Let's begin with an asparagine. It sits between two prolines in a loop of our target, the F5/8 type C domain of human Contactin-associated protein 1, and nearby strands add valine, leucine and tryptophan to the site. We are going to rank a series of nanobody variants against this surface. Every structure and every binding outcome here is computed, not measured.

Here is the target: CDEELVGPLYARSLGASSYYSLLTAPRFARLHGISGWSPRIGDPNPWLQIDLMKKHRIRAVATQGSFNSWDWVTRYMLLYGDRVDSWTPFYQRGHNSTFFGNVNESAVVRHDLHFHFTARYIRIVPLAWNPRGKIGLRLGLYGC

And here is the starting nanobody: EVQLVESGGGLVQPGGSLRLSCAASGFTQRELGSGWFRQAPGQEREFVAWIPSFIGRPYYSDSAKGRFTISRDNAKNTVYLQMNSLKPEDTGVYFCAKRLLDLSSDKLYISWGQGTQVTVSS

Numbering runs sequentially along each chain, without an antibody scheme. Every swap is in the binder, and each design is built on the running best and compared with it.

## Design 1: R99Y

According to the prediction, the R99Y variant binds far worse than the starting nanobody. Arg99, in CDR3, lies against the target's Asn45 and Pro46, and hydrogen-bonds to Asn45 and the backbones of Pro46 and Pro126. With tyrosine, no reliable complex emerges. Presumably a rigid phenol cannot stand in for arginine's fan of hydrogen-bond donors. We keep Arg99.

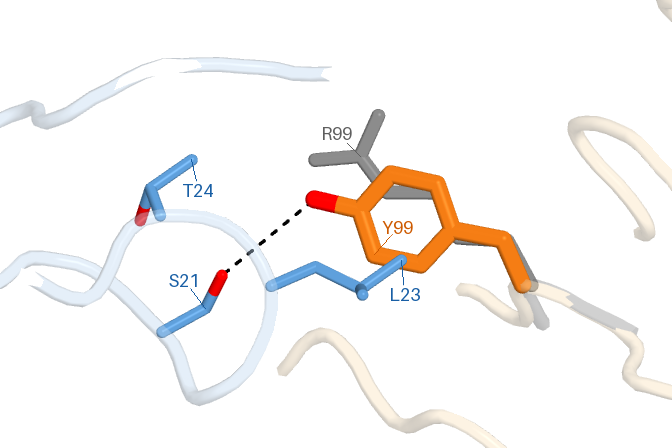
R99Y, with the old binder laid onto the new pose, shows the old side chain in gray, the new in orange, and the target's Ser21, Leu23 and Thr24 in blue. The close-ups each come from a single predicted structure, whose polar contacts are dashed; only those that persist from model to model count as bonds in the text.

## Design 2: R57T

The short version for R57T: better predicted binding. In CDR2, Arg57 only grazes the target's Pro131, whereas threonine settles against it. A short, branched side chain plausibly suits that small nonpolar ring better than a long, charged one. This becomes the running best.

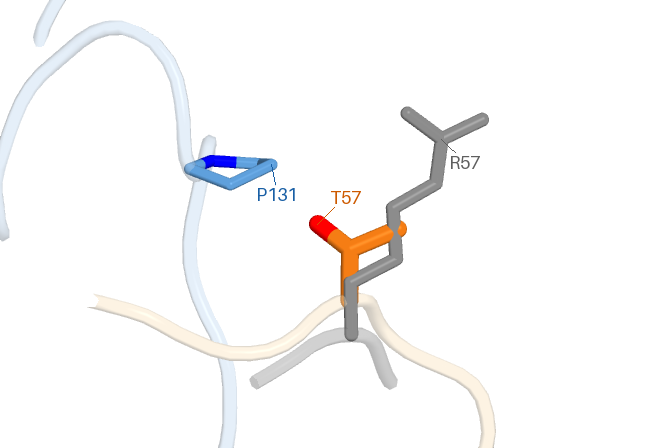
R57T beside the target's Pro131.

## Design 3: R99F

For R99F, the computed effect on binding is strongly unfavorable. Phenylalanine's side chain can make none of arginine's hydrogen bonds to the target, and the binder cannot be placed with confidence. As with tyrosine, aromatic bulk seems a poor substitute, so Arg99 stays.

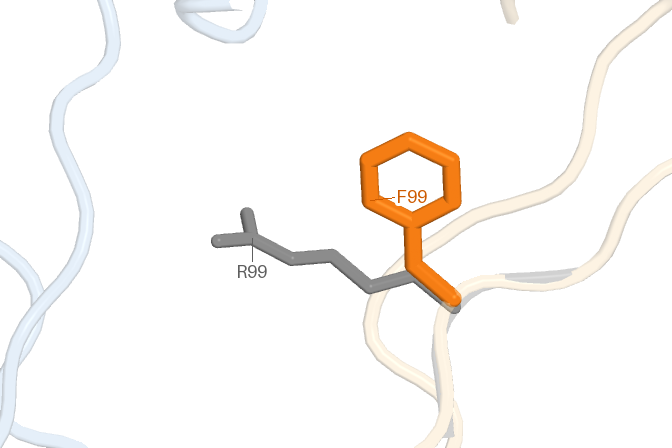
R99F, with the old binder laid onto the new pose and no target residue near enough to draw.

## Design 4: D106L

The prediction has D106L binding worse than the running best. Asp106, in CDR3, rests on the target's Pro89 and hydrogen-bonds to Tyr91. Leucine keeps the proline contact but loses the bond. Elsewhere, binder Leu103 picks up Tyr91, while binder Arg99 loses its packing against target Pro46. The cost could lie in the missing bond or in these wider shifts. We set it aside.

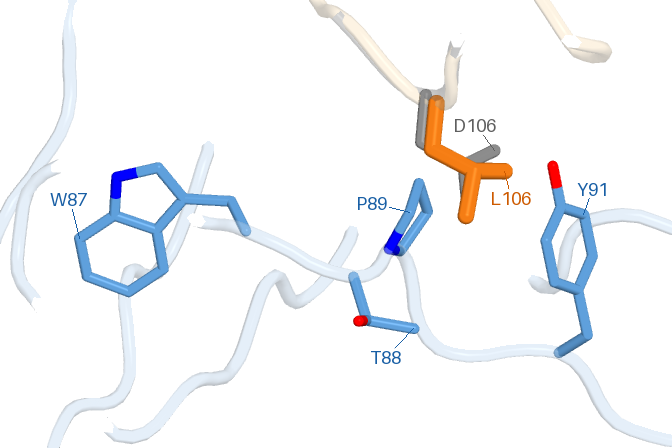
D106L among the target's Trp87, Thr88, Pro89 and Tyr91.

## Design 5: G33N/D106G

In short, G33N/D106G is expected to bind better. In CDR1, Gly33 has no steady partner, but asparagine hydrogen-bonds to the backbone of target Leu127. In CDR3, Gly106 gives up the bond to target Tyr91 and only brushes Leu79, Trp87 and Pro89. Binder Leu101 also gains contact with target Met77.

The new backbone bond is a tempting explanation, but the swaps arrive together, so neither gets the credit alone. Both join R57T in the running best.

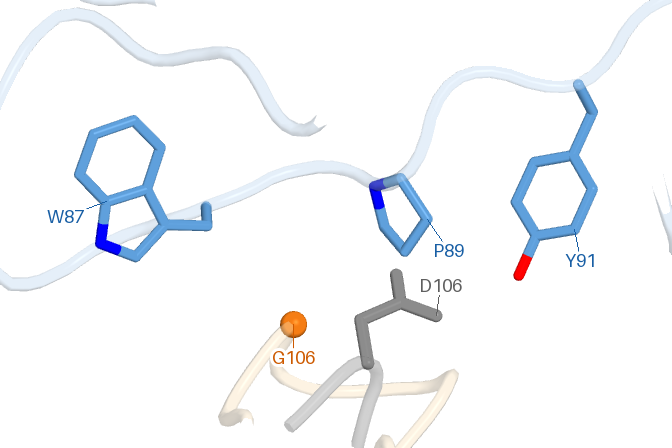
D106G near the target's Trp87, Pro89 and Tyr91.

## Design 6: R30I/I110V

For R30I/I110V, the modelled effect is about nil. In CDR1, Arg30 leans on target Met77, while isoleucine finds no lasting contact. In CDR3, Val110 meets the target's Pro44 and Asn45 just as Ile110 does. This pair alone cannot tell us whether the swaps are both neutral or cancel out, and we leave it behind.

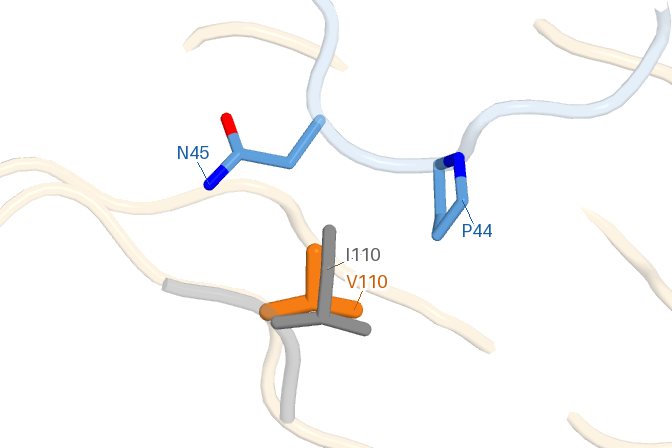
I110V beside the target's Pro44 and Asn45.

## Design 7: Y109T

By the prediction, Y109T binds much like the running best. Either side chain at this CDR3 position merely skims target Asn45, which suggests the ring contributes little. Nearby, binder Leu103 gains a backbone hydrogen bond to target Tyr91, while binder Leu101 leaves target Pro89. Tyr109 stays.

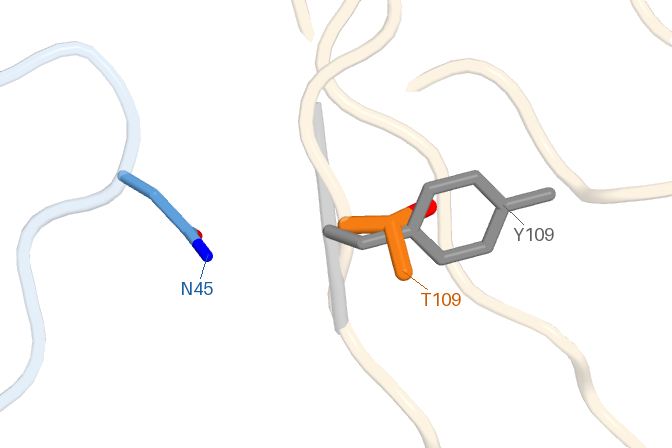
Y109T near the target's Asn45.

## Design 8: R99Q

The short version for R99Q: far worse predicted binding. Glutamine still hydrogen-bonds to target Asn45, but it loses arginine's packing and the bonds to the backbones of Pro46 and Pro126. So polarity alone appears insufficient: the position probably needs arginine's length and spread of donors to reach those carbonyls. We keep the arginine.

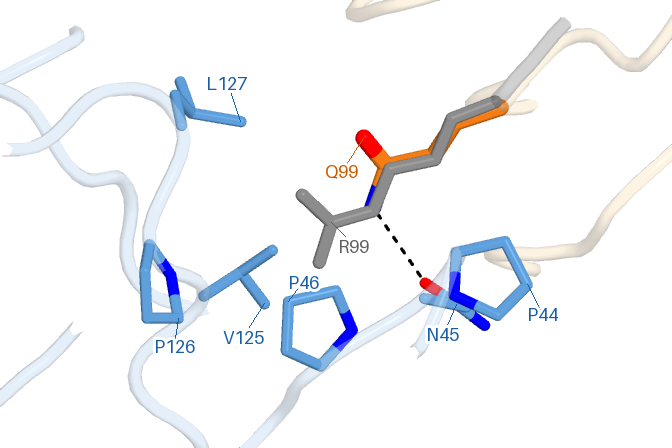
R99Q amid the target's Pro44, Asn45, Pro46, Val125, Pro126 and Leu127.

## Design 9: I110H

The computed effect of I110H is unfavorable. Histidine retains isoleucine's contacts with the target's Pro44 and Asn45, and binder Phe47 and Leu108 even gain target Ile41 and Trp47, respectively. The contacts don't explain the decline, though a polar ring may fit against proline less well than an aliphatic group does. The running best stands.

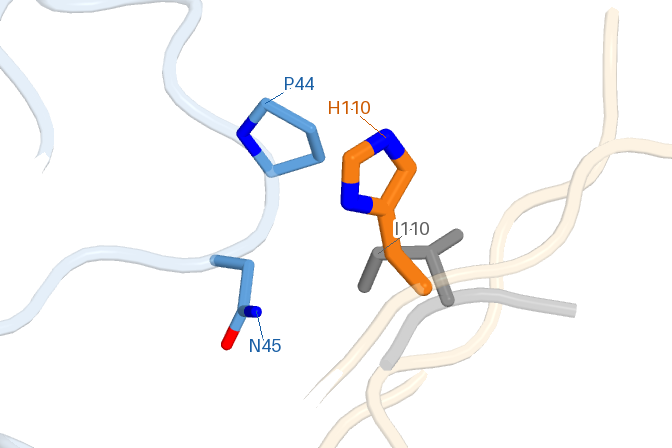
I110H beside the target's Pro44 and Asn45.

## Design 10: I110Q

According to the prediction, I110Q binds far worse than the running best. Isoleucine covers the target's Pro44 and Asn45; with glutamine, we have no trustworthy arrangement to inspect. Taken with histidine, this suggests that position 110 prefers a nonpolar side chain. We drop the swap.

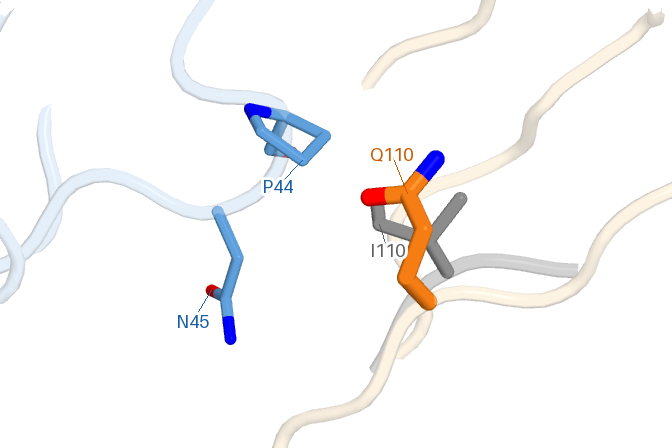
I110Q with the target's Pro44 and Asn45.

## Design 11: S105R

In brief, S105R brings no real change in predicted binding. Serine and arginine alike make only glancing contact with target Trp87. This CDR3 position probably lies at the rim, with room for extra length and charge. Ser105 stays.

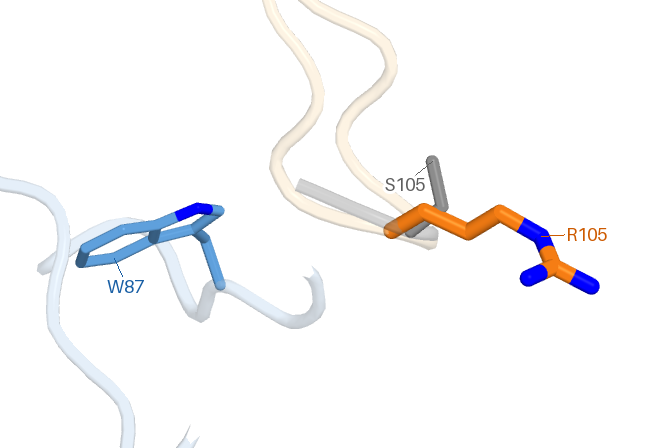
S105R near the target's Trp87.

## Design 12: R99Q/I110Y

For R99Q/I110Y, the modelled effect is strongly unfavorable. Both original side chains sit against the target's Asn45 loop, and with both replaced the binder has no dependable placement. R99Q alone already causes a large drop, so we cannot judge the tyrosine separately. Neither swap goes forward.

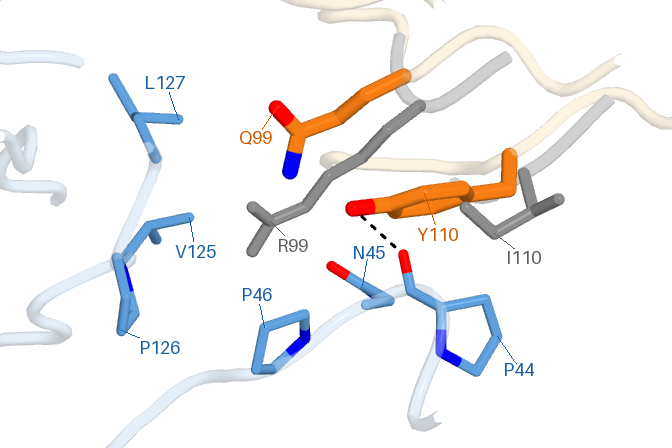
R99Q/I110Y with the target's Pro44, Asn45, Pro46, Val125, Pro126 and Leu127.

## Design 13: F54I

The prediction puts F54I about level with the running best. Phe54, in CDR2, lies across the target's Arg75, Leu127 and Ala128. Isoleucine holds on to Arg75 and Leu127 and, among other shifts, binder Pro52 takes up Ala128. A nonaromatic hydrophobe apparently serves here too, but we keep Phe54.

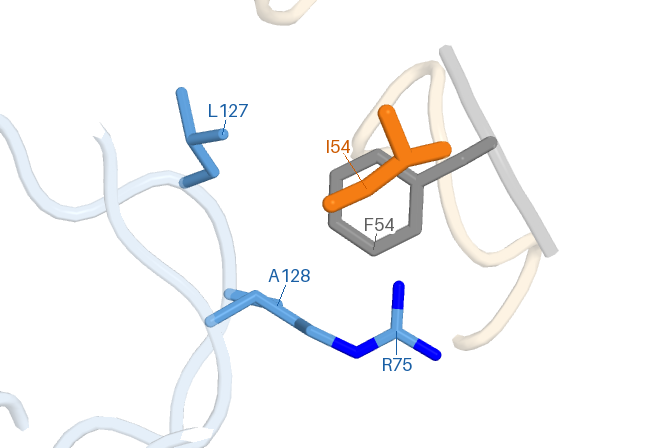
F54I beside the target's Arg75, Leu127 and Ala128.

## Design 14: I110V

The short version for I110V alone: better predicted binding. Valine touches the same target residues as isoleucine, Pro44 and Asn45, so the contacts don't reveal why. Perhaps a branched hydrophobe one carbon smaller fits the loop more comfortably. Val110 joins the running best.

Now recall that R30I/I110V makes no headway on the same background. That suggests R30I carries a cost that masks the valine's benefit.

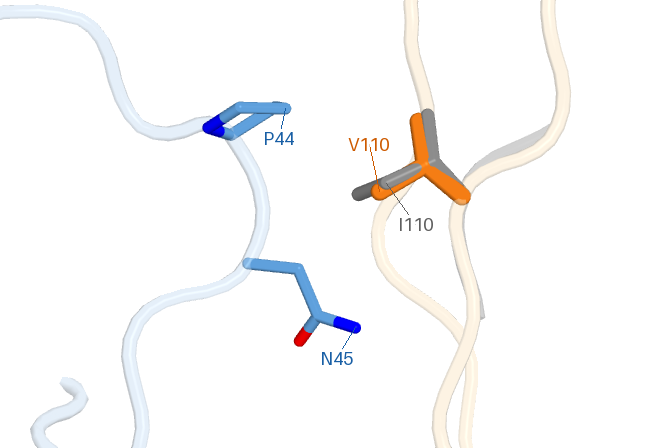
I110V against the target's Pro44 and Asn45.

## Design 15: L103F

The computed effect of L103F is roughly neutral. Leu103, in CDR3, lightly touches the target's Pro89 and Tyr91, whereas phenylalanine rests on target Asn96. Meanwhile, binder Leu32 and Leu101 lose target Met77, and binder Trp50 loses target Trp129. Gain and losses may balance. Leu103 stays.

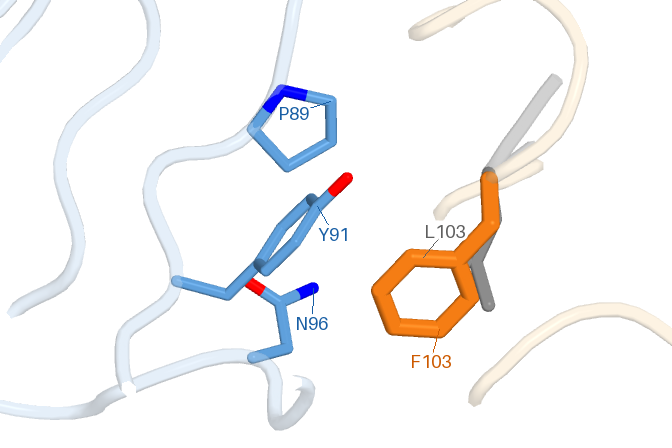
L103F near the target's Pro89, Tyr91 and Asn96.

## Design 16: I55D

As predicted, binding of the I55D variant is much the same as for the running best. On this background, neither residue at this CDR2 position holds a steady target contact, which may be why a charge is tolerated despite some reshuffling elsewhere. We retain Ile55.

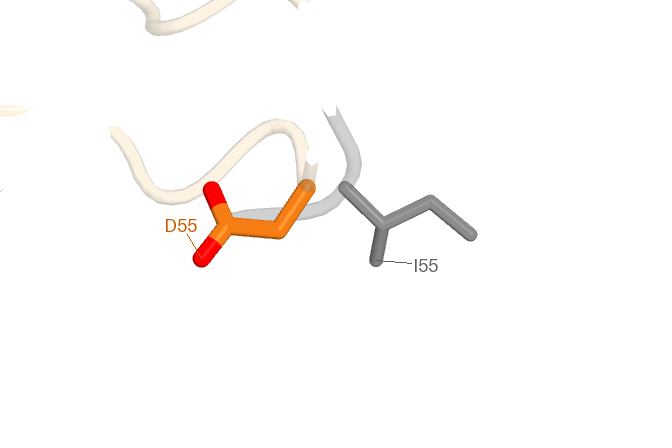
I55D, with no target residue close enough to draw.

## Design 17: F54Q/L103K

In short, F54Q/L103K is expected to bind slightly worse. Gln54 gives up phenylalanine's hold on the target's Arg75, Leu127 and Ala128, and only grazes Arg75 and Thr98. Lys103, like leucine, hardly reaches target Pro89 and Tyr91. Binder Arg30 gains a hydrogen bond to target Thr98. Lost hydrophobic packing at position 54 is a plausible cause, but neither swap is tested alone. Neither is kept.

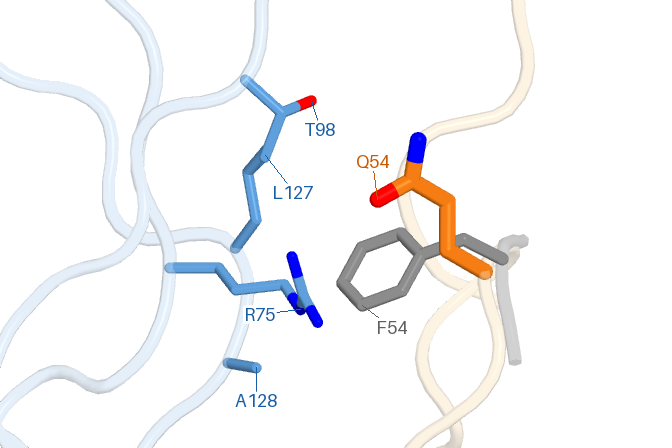
F54Q with the target's Arg75, Thr98, Leu127 and Ala128.

## The overall ranking

At the top of the series is design 14, carrying G33N/R57T/D106G/I110V. It is predicted to bind far better than the start, and its interface is modelled with confidence.

Here is its sequence: EVQLVESGGGLVQPGGSLRLSCAASGFTQRELNSGWFRQAPGQEREFVAWIPSFIGTPYYSDSAKGRFTISRDNAKNTVYLQMNSLKPEDTGVYFCAKRLLDLSSGKLYVSWGQGTQVTVSS

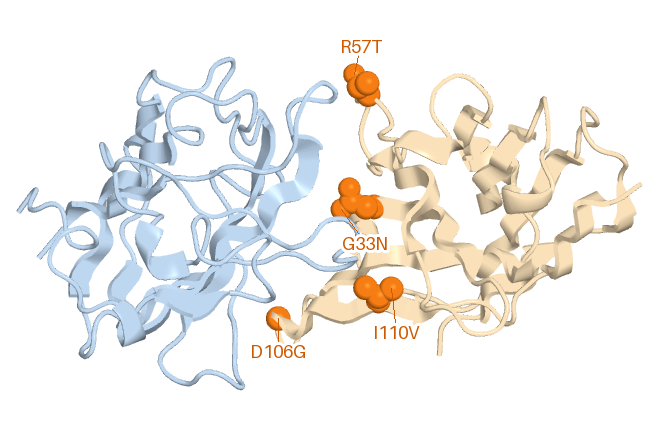
The whole final complex, with the target pale blue, the binder pale orange, and the side chains that differ from the start as orange spheres.

So what does this target want? Above all, the predictions favor arginine at binder position 99, bridging target Asn45 and the backbones of Pro46 and Pro126. Beside it, they favor a compact, branched hydrophobe at 110, with valine ahead of isoleucine, against target Pro44 and Asn45. Binder Phe37, Trp50 and Trp112 also gather around Pro44, though we never vary them.

Further along the site, they favor threonine at binder position 57, against target Pro131, and accept phenylalanine or isoleucine at 54, over target Leu127. Binder Asn33, which reaches the Leu127 backbone, is favored as a pair with Gly106, and Arg30 seems worth keeping. Binder positions 55, 103, 105 and 109 tolerate the single swaps tried without gaining from them.

What the predictions tell us to avoid is an aromatic ring or glutamine at 99, histidine or glutamine at 110, and leucine at 106.